The binder covers a surface of the ribonuclease P protein component from Hyphomicrobiales where helices and loops border a set of strands. Lysines and arginines are plentiful there, with nonpolar side chains among them.

Target sequence: MPPEHPVRLTKRSEYLEVARGARTPRRGFLLQSIARRDGRSAEPDAAAPPRFGFTVTKKIGNAVERNRIRRRLKEAVRLEGAAAARPGTDHVLVGRRAALTQPFAELVADVVGAVRDPGGEGGGRGGRGARKRPVDG

The starting design is a 66-residue minibinder with four helices: QSWEERFEKRLTSIAKKMSGEEKKKFFERLLDDESYSKAQSNIIMSLYTKVMILYGPDDEIFGFDQ

The predicted pose of the binder on its target:
């Protein structure tokens, strides 16, 4: 049996909220991700499945090329990415032209890595490199 | 404010008076500009994505789901 289809984002407002979250750039896509908040409990709903959206803009290619990029990203998420993603987290994969031709195994590995460790910003600066946690832990 | 927030606000301010189509073209040009650092380019991509979500056609946002 193939893996279940991942839950999709269905509203522009959901995409906009994810765009406020962490950015995780890769060769074939830019991952945007954010933890959902449930106002009723004030805690993330850790039981909720991760959700995914996909955007591939006209700048990237023609309709055939864009459909291929979207399909490859959807496949990478369905096959391995969704299982690797944190529950209660929303994701948008913004396609890049390299996803047309990037070897699929590498694209999958990139998706898995990005969803496991979001927030790897490309700036090279250690602006948020303070990894020390409070002692009271 | 971080330099990222200032850069993001600066670009948002420049684009504020533009139509949706003008915003798309503006950010597309910035994405093609190799003078920006990787960190700047990722911020530009994030801003462009917001513009495309706000103004882009449904097939780019939701895809051709079957």
């Amino acid at each position: 049996m193939p893996p279940e289809h991942p839950v999709r984002l269905t509203k522009r407002s959901e995409y906009l909220e994810v765009a406020r979250g962490a950015r995780t750039p890769r060769r074939g896509f830019l991952l945007q991700s954010i933890a959902r908040r449930d106002g009723r409990s004030a805690e993330p709903d850790a039981a909720a499945p991760p959700r995914f959206g996909f955007t591939v803009t006209k700048k990237i290619g023609n309709a055939v090329e864009r459909n291929r990029i979207r399909r490859r990203l959807k496949e990478a998420v369905r096959l391995e990415g969704a299982a690797a993603a944190r529950p209660g987290t929303d994701h948008v994969l913004v396609g890049r032209r390299a996803a047309l031709t990037q070897p699929f195994a590498e694209l999958v590995a990139d998706v898995v890595g990005a969803v496991r460790d979001p927030g790897g910003e490309g700036g090279g600066r250690g602006g948020r490199g303070a990894r020390k946690r409070p002692v009271d832990g | 404010q971080s330099w990222e927030e200032r850069f993001e606000k600066r670009l948002t301010s420049i684009a504020k008076k533009m139509s949706g189509e003008e915003k798309k073209k503006f950010f597309e040009r910035l994405l093609d500009d190799e003078s920006y650092s990787k960190a700047q380019s990722n911020i530009i991509m994030s801003l462009y994505t917001k513009v495309m979500i706000l103004y882009g056609p449904d097939d780019e946002i939701f895809g051709f789901d079957q």

All structures and binding effects described here are computed, not measured. Mutations are always in the binder, and each variant is built on and compared with the reference, the best design so far.

## Variant 1: S46A

Q: Binder S46, in helix 3, only grazes target A19, R23, L30 and Q32. What does S46A do?

A: Predicted binding is greatly improved, and S46A enters the reference. The alanine rests against target R23, while binder K50 loses its contact with target A19. A small nonpolar side chain probably suits the hydrocarbon stem of the arginine better than a hydroxyl does.

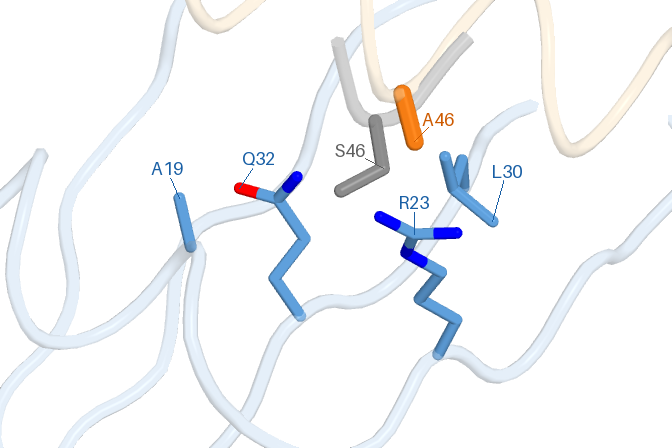
S46A near target A19, R23, L30 and Q32, with the old side chain gray, the new one orange and target residues blue. Throughout, dashed lines are the polar contacts of just the one model drawn; only those that persist from model to model count as bonds in the text.

## Variant 2: E4K+I53A+D59E+E60D

Q: Binder E4 forms a salt bridge with target R131, and binder I53 lies against target Y15 and L16 while hydrogen-bonding to R12 through backbone. Binder D59 brushes target K58 and R70, and binder E60 leans on that same lysine. How does E4K+I53A+D59E+E60D fare?

A: It ranks far worse, and the binder cannot be placed reliably. Shrinking I53 plausibly removes important nonpolar surface, though the four mutations cannot be separated.

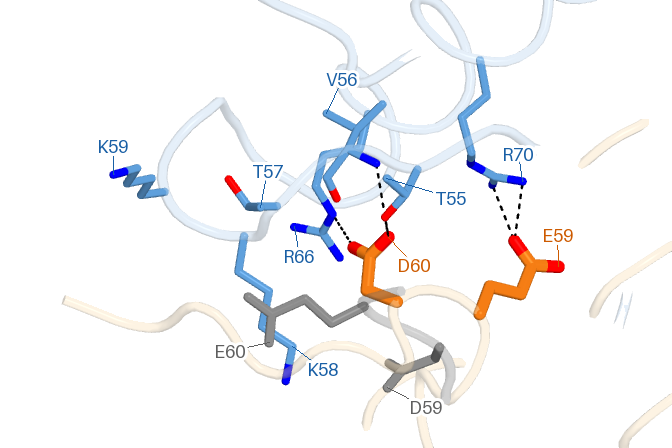
E60D and D59E near target T57, K58, K59 and R70.

## Variant 3: N42H+Y48S+L54V+F62L

Q: Binder N42 touches target P25 and hydrogen-bonds to R96. Binder Y48 covers target T57 and K59, binder L54 meets target L16, and binder F62 lies on target R12 and Y15. What follows from N42H+Y48S+L54V+F62L?

A: Computed binding goes down sharply, with no dependable model of the complex. Three contacting side chains shrink at once, so lost packing is a likely cause.

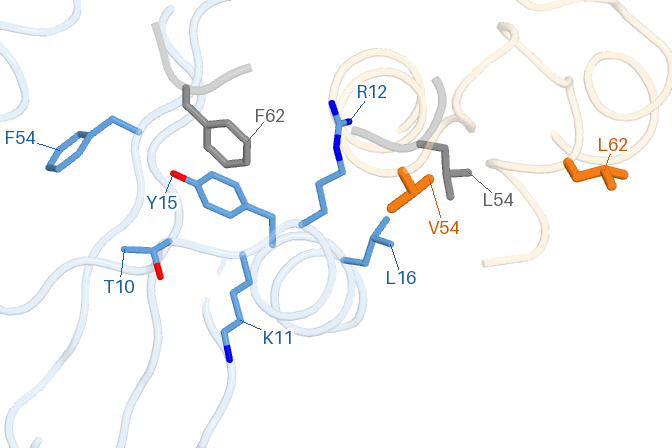
F62L and L54V, laid onto the reference pose, near target R12, Y15 and L16.

## Variant 4: T12I+N42D+A46S+K50R

Q: Binder T12 has no lasting target contact, and binder K50 skims target L16. Binder N42 meets target P25 and R96, and binder A46 meets target R23. What about T12I+N42D+A46S+K50R?

A: This is expected to be a much weaker binder. Binder D42 keeps target P25 and forms a salt bridge with R96, binder R50 reaches target A19, and binder I12 stays out of contact. The restored serine still touches target R23, but it undoes the first gain and is the leading suspect.

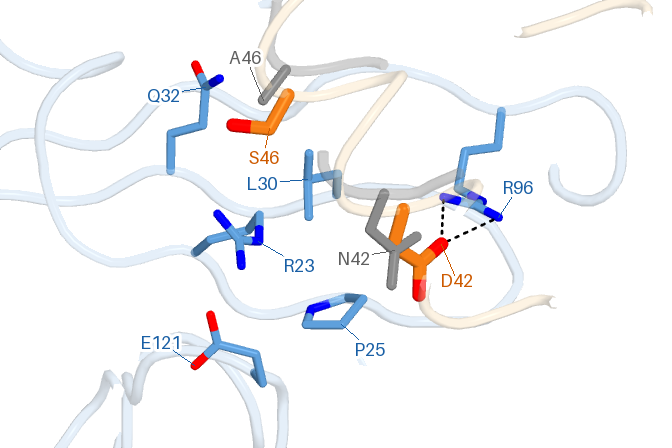
N42D and A46S near target R23, P25, L30 and R96.

## Variant 5: M52L

Q: Binder M52, in helix 3, sits against target T57. Does M52L make a difference?

A: Predicted binding is essentially unchanged, and the reference stays. The pose moves and binder T49 loses target V94, but the leucine keeps the contact with target T57. Either nonpolar side chain seems adequate here.

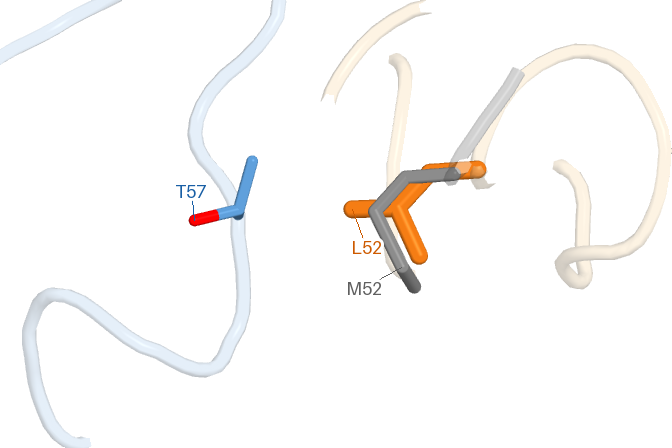
M52L beside target T57.

## Variant 6: K38E

Q: Binder K38, in helix 3, makes no consistent contact with the target. What does the charge reversal K38E bring?

A: The variant ranks worse. The binder repositions, and the glutamate comes only fleetingly near target R125 and R128. An acid might seem suited to so basic a target, and these contacts do not explain the loss.

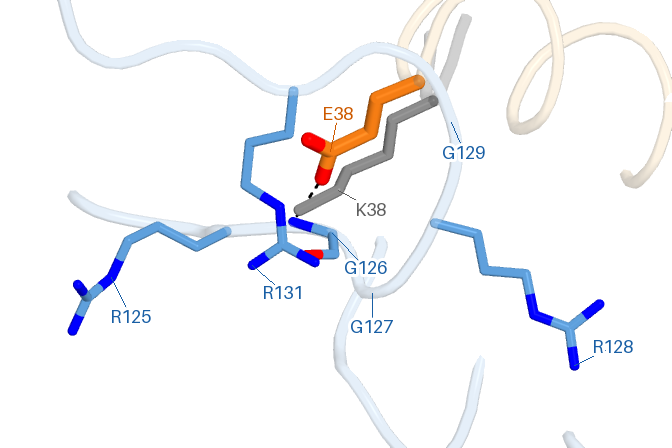
K38E near target R125, R128 and R131.

## Variant 7: E4D+D32A+A46V+P57D

Q: Binder E4 and D32 form salt bridges with target R131 and K59, respectively. Binder A46 touches target R23, and binder P57, in a loop, grazes target R12. How does E4D+D32A+A46V+P57D compare?

A: It is predicted to bind more weakly. Both salt bridges vanish, binder Y48 leaves target K59, and binder D57 still only grazes target R12. Binder V46 adds target L30 and binder I61 gains target R12, while binder K50 regains target A19 but nears the like charge of R23. Loosening the hold on target K59 may outweigh the added packing.

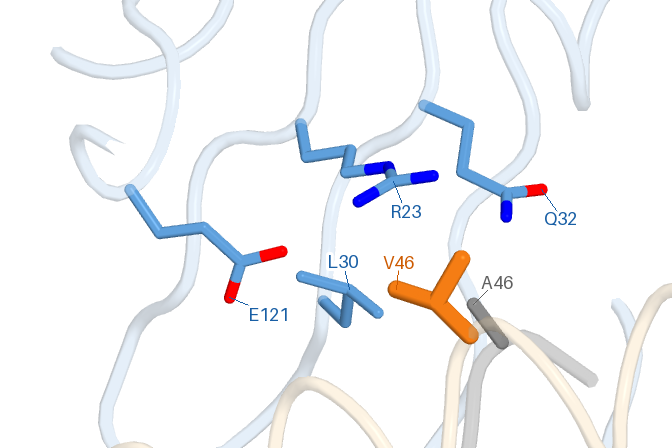
A46V near target R23, L30 and Q32.

## Variant 8: E4M

Q: In helix 1, binder E4 pairs with target R131. What happens with E4M alone?

A: It ranks about level with the reference and is not kept. The methionine finds no regular partner, so this salt bridge appears dispensable.

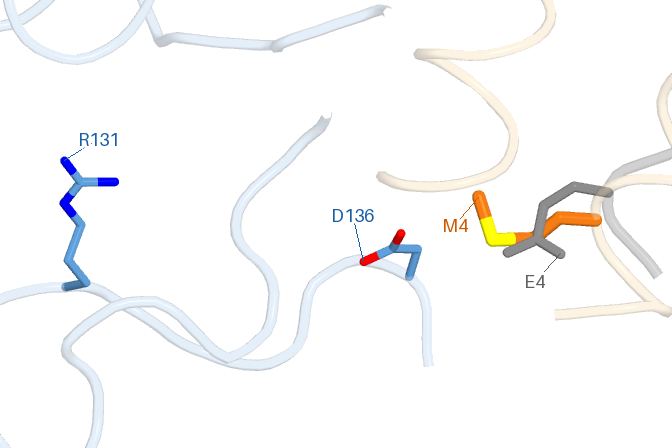
E4M near target R131 and D136.

## Variant 9: E8Y

Q: One helical turn along, binder E8 forms a salt bridge with target R23. What is the effect of E8Y?

A: Predicted binding is greatly reduced. The tyrosine makes only glancing contact with target A19 and R23, and the pose changes, bringing binder M45 against target I60. Unlike its neighbour at position 4, this acid seems important, probably because it balances the arginine beside binder A46.

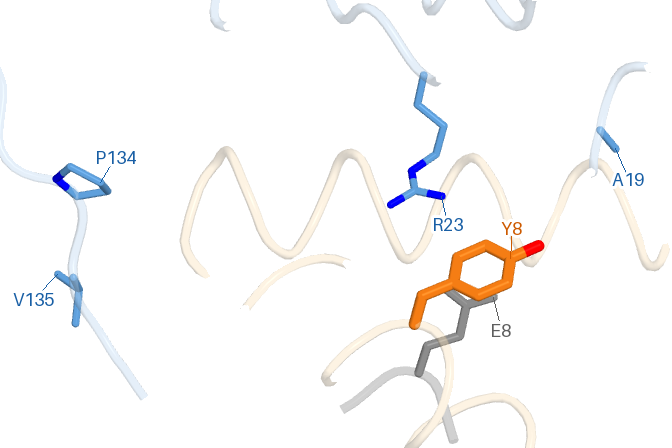
E8Y near target A19 and R23.

## Variant 10: Q1P+K9E+N42D+I61V

Q: Binder Q1 and K9 have no stable target contacts. Binder N42 meets target P25 and R96, and binder I61 has a backbone hydrogen bond with target T55. Where does Q1P+K9E+N42D+I61V land?

A: Computed binding goes down. Binder P1 and E9 remain out of contact, and binder D42 again pairs with target R96. Binder V61 keeps its hydrogen bond and touches target Y15, while binder E60 gains a backbone hydrogen bond with target T55. Nothing in these contacts accounts for the decline.

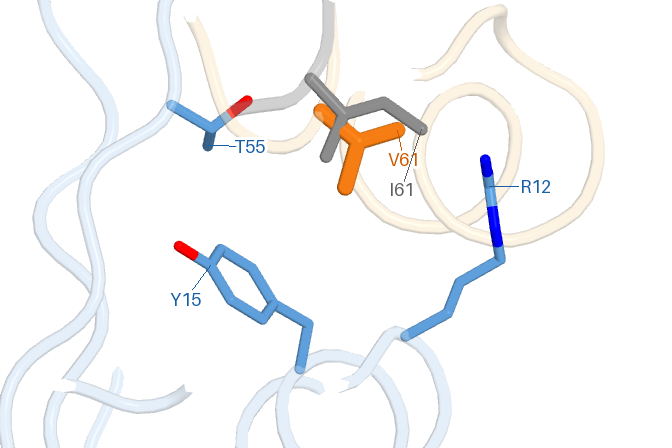
I61V near target R12, Y15 and T55.

## Variant 11: K9E

Q: Binder K9 sits in helix 1 without a regular target partner. What does K9E do by itself?

A: Predicted binding stays about the same, as does the reference. The glutamate finds no partner either, which suggests that the previous variant's loss involves its other mutations.

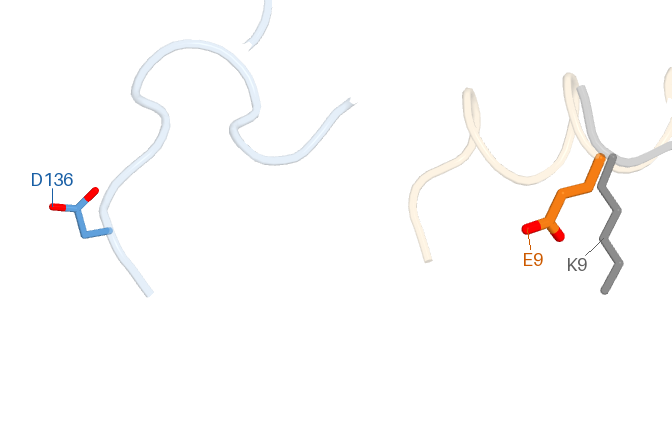
K9E with target D136.

## Variant 12: E8R+I53V+L54I+D59N

Q: Binder E8 pairs with target R23, binder I53 contacts target R12, Y15 and L16, and binder L54 shares that leucine. Binder D59 lightly touches target K58 and R70. What comes of E8R+I53V+L54I+D59N?

A: The variant is predicted to bind far more weakly, and its placement is uncertain. An arginine at position 8 would face a like charge, and reshaping positions 53 and 54 may spoil their fit. Either could contribute.

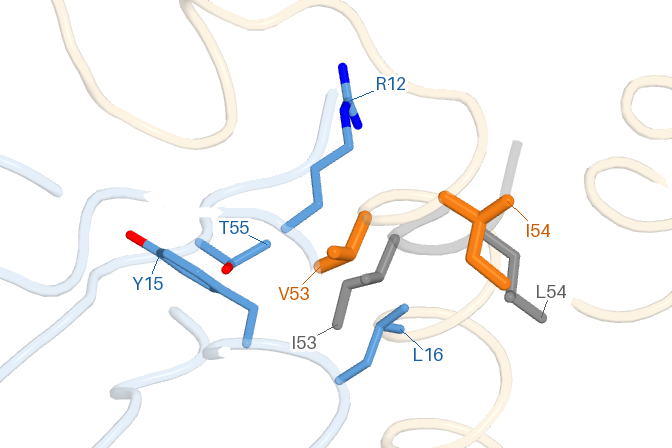
I53V and L54I near target R12, Y15 and L16.

## Variant 13: E5D+D32E+E60K+I61H

Q: Binder E5 has no persistent contact, and binder D32 pairs with target K59. Binder E60 leans on target K58, and binder I61 bonds through backbone to target T55. How does E5D+D32E+E60K+I61H turn out?

A: It ranks far worse. Binder D5 stays unengaged and binder E32 keeps the salt bridge, but the pose changes. Binder K60 makes a backbone hydrogen bond with target R70, and binder H61 bonds to target V56 and R66. Binder F62 moves to target T55, leaving R12 and Y15 to binder F64. Placing a lysine near target K58 may help drive this rearrangement.

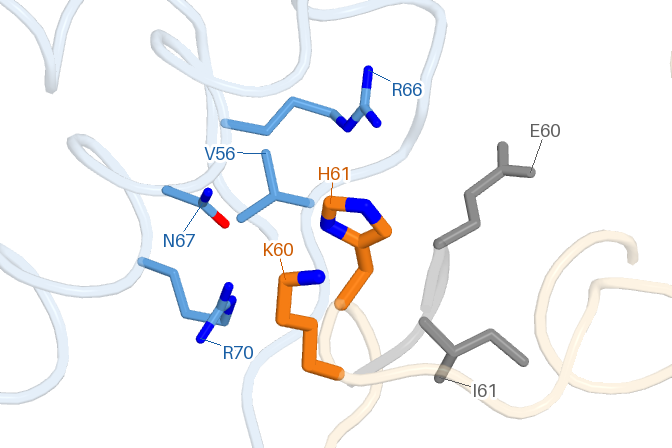
I61H and E60K near target V56, R66 and R70, with the old binder laid onto the new pose.

## Variant 14: M45L

Q: Binder M45, in helix 3, rests on target V94 in the strands. What does M45L change?

A: Computed binding goes up, and M45L joins S46A in the reference. The leucine contacts target L30 and R96 as well as V94. Its branched, less flexible side chain probably fits this largely nonpolar patch more snugly.

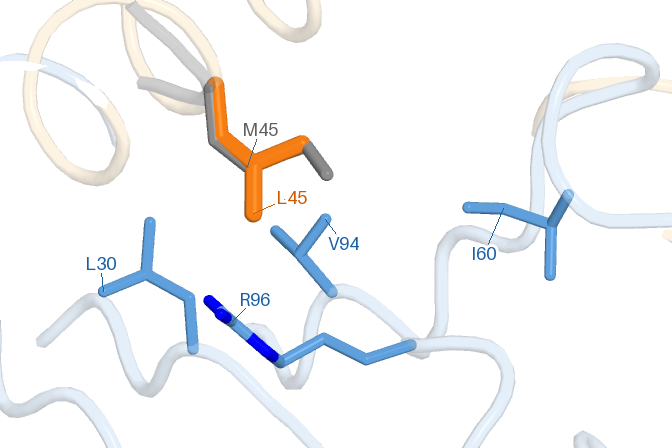
M45L near target L30, V94 and R96.

## Variant 15: E8D+L54V+E60K+F62I

Q: Binder E8 and E60 now form salt bridges with target R23 and K58, respectively. Binder L54 touches target L16, and binder F62 spans target K11, R12 and Y15. What is the result of E8D+L54V+E60K+F62I?

A: A much weaker binder is expected, and no trustworthy pose emerges. One acid is shortened, another is reversed and two nonpolar side chains shrink, so both charge pairing and packing may suffer.

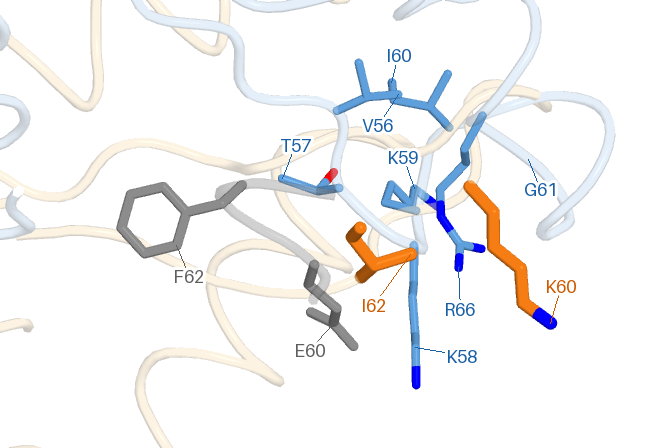
F62I and E60K, laid onto the reference pose, near target T57, K58 and K59.

## Variant 16: K38E+N42D+T49V+M52L

Q: Binder K38 has no regular partner, and binder N42 touches target P25 and hydrogen-bonds to R96. Binder T49 and M52 contact target V94 and T57, respectively. What does K38E+N42D+T49V+M52L do to this stretch of helix 3?

A: Predicted binding is improved, and all four mutations are carried forward. Binder D42 forms a salt bridge with target R96, which binder L45 no longer touches. Binder V49 and L52 keep the old partners, and binder E38 brushes target A130.

The charge pair and a fully nonpolar neighbour for target V94 are plausible gains, but neither is isolated. On the earlier reference, K38E alone ranks worse, M52L is neutral, and N42D appears in two losing combinations, so context may matter.

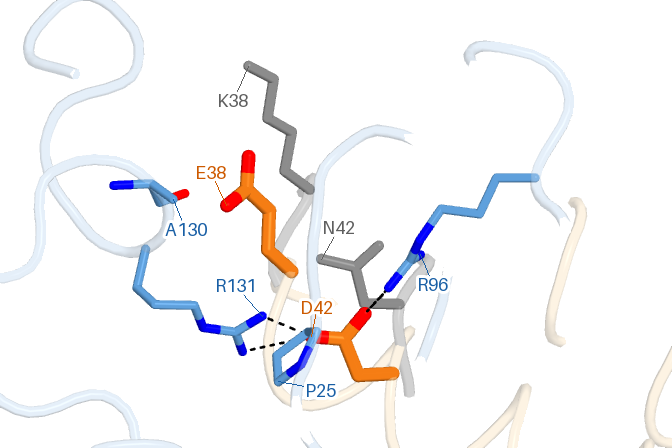
N42D and K38E near target P25, R96 and A130.

## Variant 17: E4D+A46E+E60Q+G63M

Q: Binder E4 now lacks a steady partner, binder A46 touches target R23, and binder G63 skims target R70. Binder E60 lies on target T57 and K58, hydrogen-bonding to the lysine's backbone. How does E4D+A46E+E60Q+G63M perform?

A: Computed binding goes down steeply, and the pose moves. Binder E46 forms a salt bridge with target R23, and binder K50 is no longer near that like charge. Binder Q60 retains only packing with target K58, binder D4 grazes target R23 and R125, and binder M63 has no lasting contact. Crowding at position 46 or losing the acid at 60 may cost more than the new pair returns.

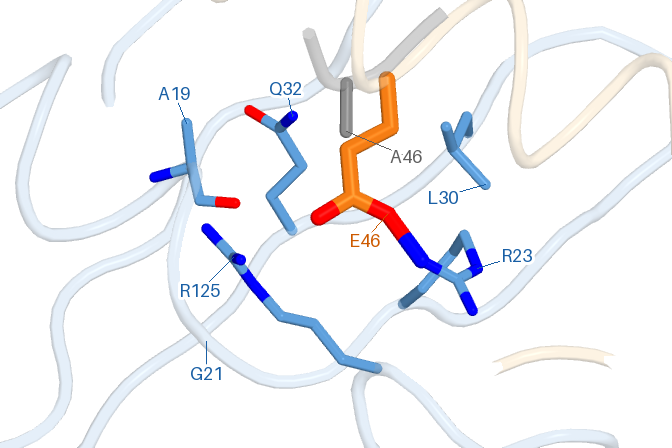
A46E near target R23, L30 and Q32.

## Variant 18: E4K

Q: Binder E4 still has no firm target contact. What does E4K do alone?

A: Predicted binding is practically unchanged, so the reference stands. The lysine only brushes target E121. Together with E4M, this suggests that position 4 is tolerant and that variant 2 suffers mainly from its other mutations.

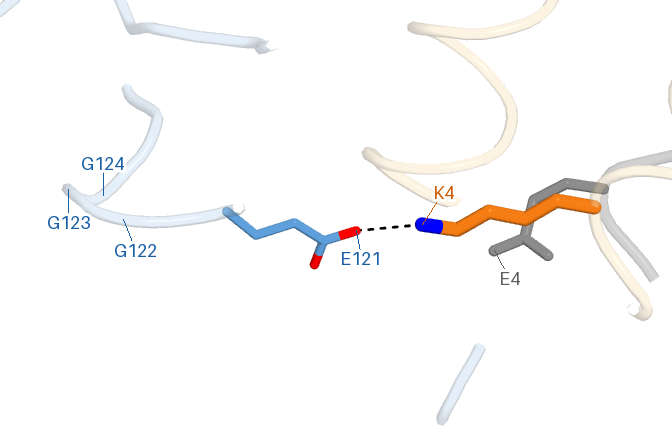
E4K near target E121 and G122.

## The final design

The best design is variant 16, which carries K38E+N42D+M45L+A46 in place of serine, along with T49V+M52L, all in helix 3. It ranks far better than the start, and its interface is predicted with confidence.

Final sequence: QSWEERFEKRLTSIAKKMSGEEKKKFFERLLDDESYSEAQSDIILALYVKVLILYGPDDEIFGFDQ

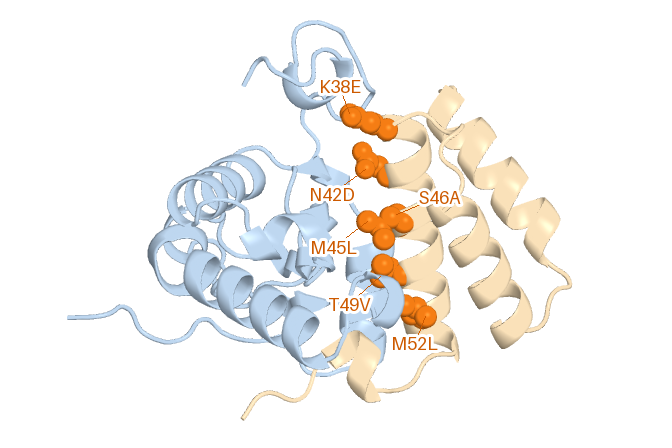
The whole final complex, with the target pale blue, the binder pale orange and side chains that differ from the start as orange spheres.

## What this target wants

The predictions favor a closely fitted, nonpolar face on binder helix 3. The clearest evidence is for alanine at 46 against target R23 and leucine at 45 against target L30 and V94. Binder V49 also meets target V94, and either leucine or methionine at 52 covers target T57. Binder Y48 lies on target T57 and K59, while binder I53, L54, I61 and F62 cover the patch around target R12, Y15 and L16. These last five positions are altered only in combinations, all unfavorable, so their individual weights are uncertain.

Around that face, the predictions favor acids with definite partners, above all binder E8 with target R23. The final model also pairs binder D32 with target K59, binder D42 with target R96, binder D58 with target R12, and binder D65 with target K74. Binder D59 and E60 both engage target K58.

The predictions argue against giving up the acid at 8 and, less directly, against larger side chains at 46, smaller ones in the nonpolar patch, or removing the charge at 32 or 60. Binder positions 4 and 9 tolerate charge reversal, and adding an acid without a firm partner brings no computed gain by itself.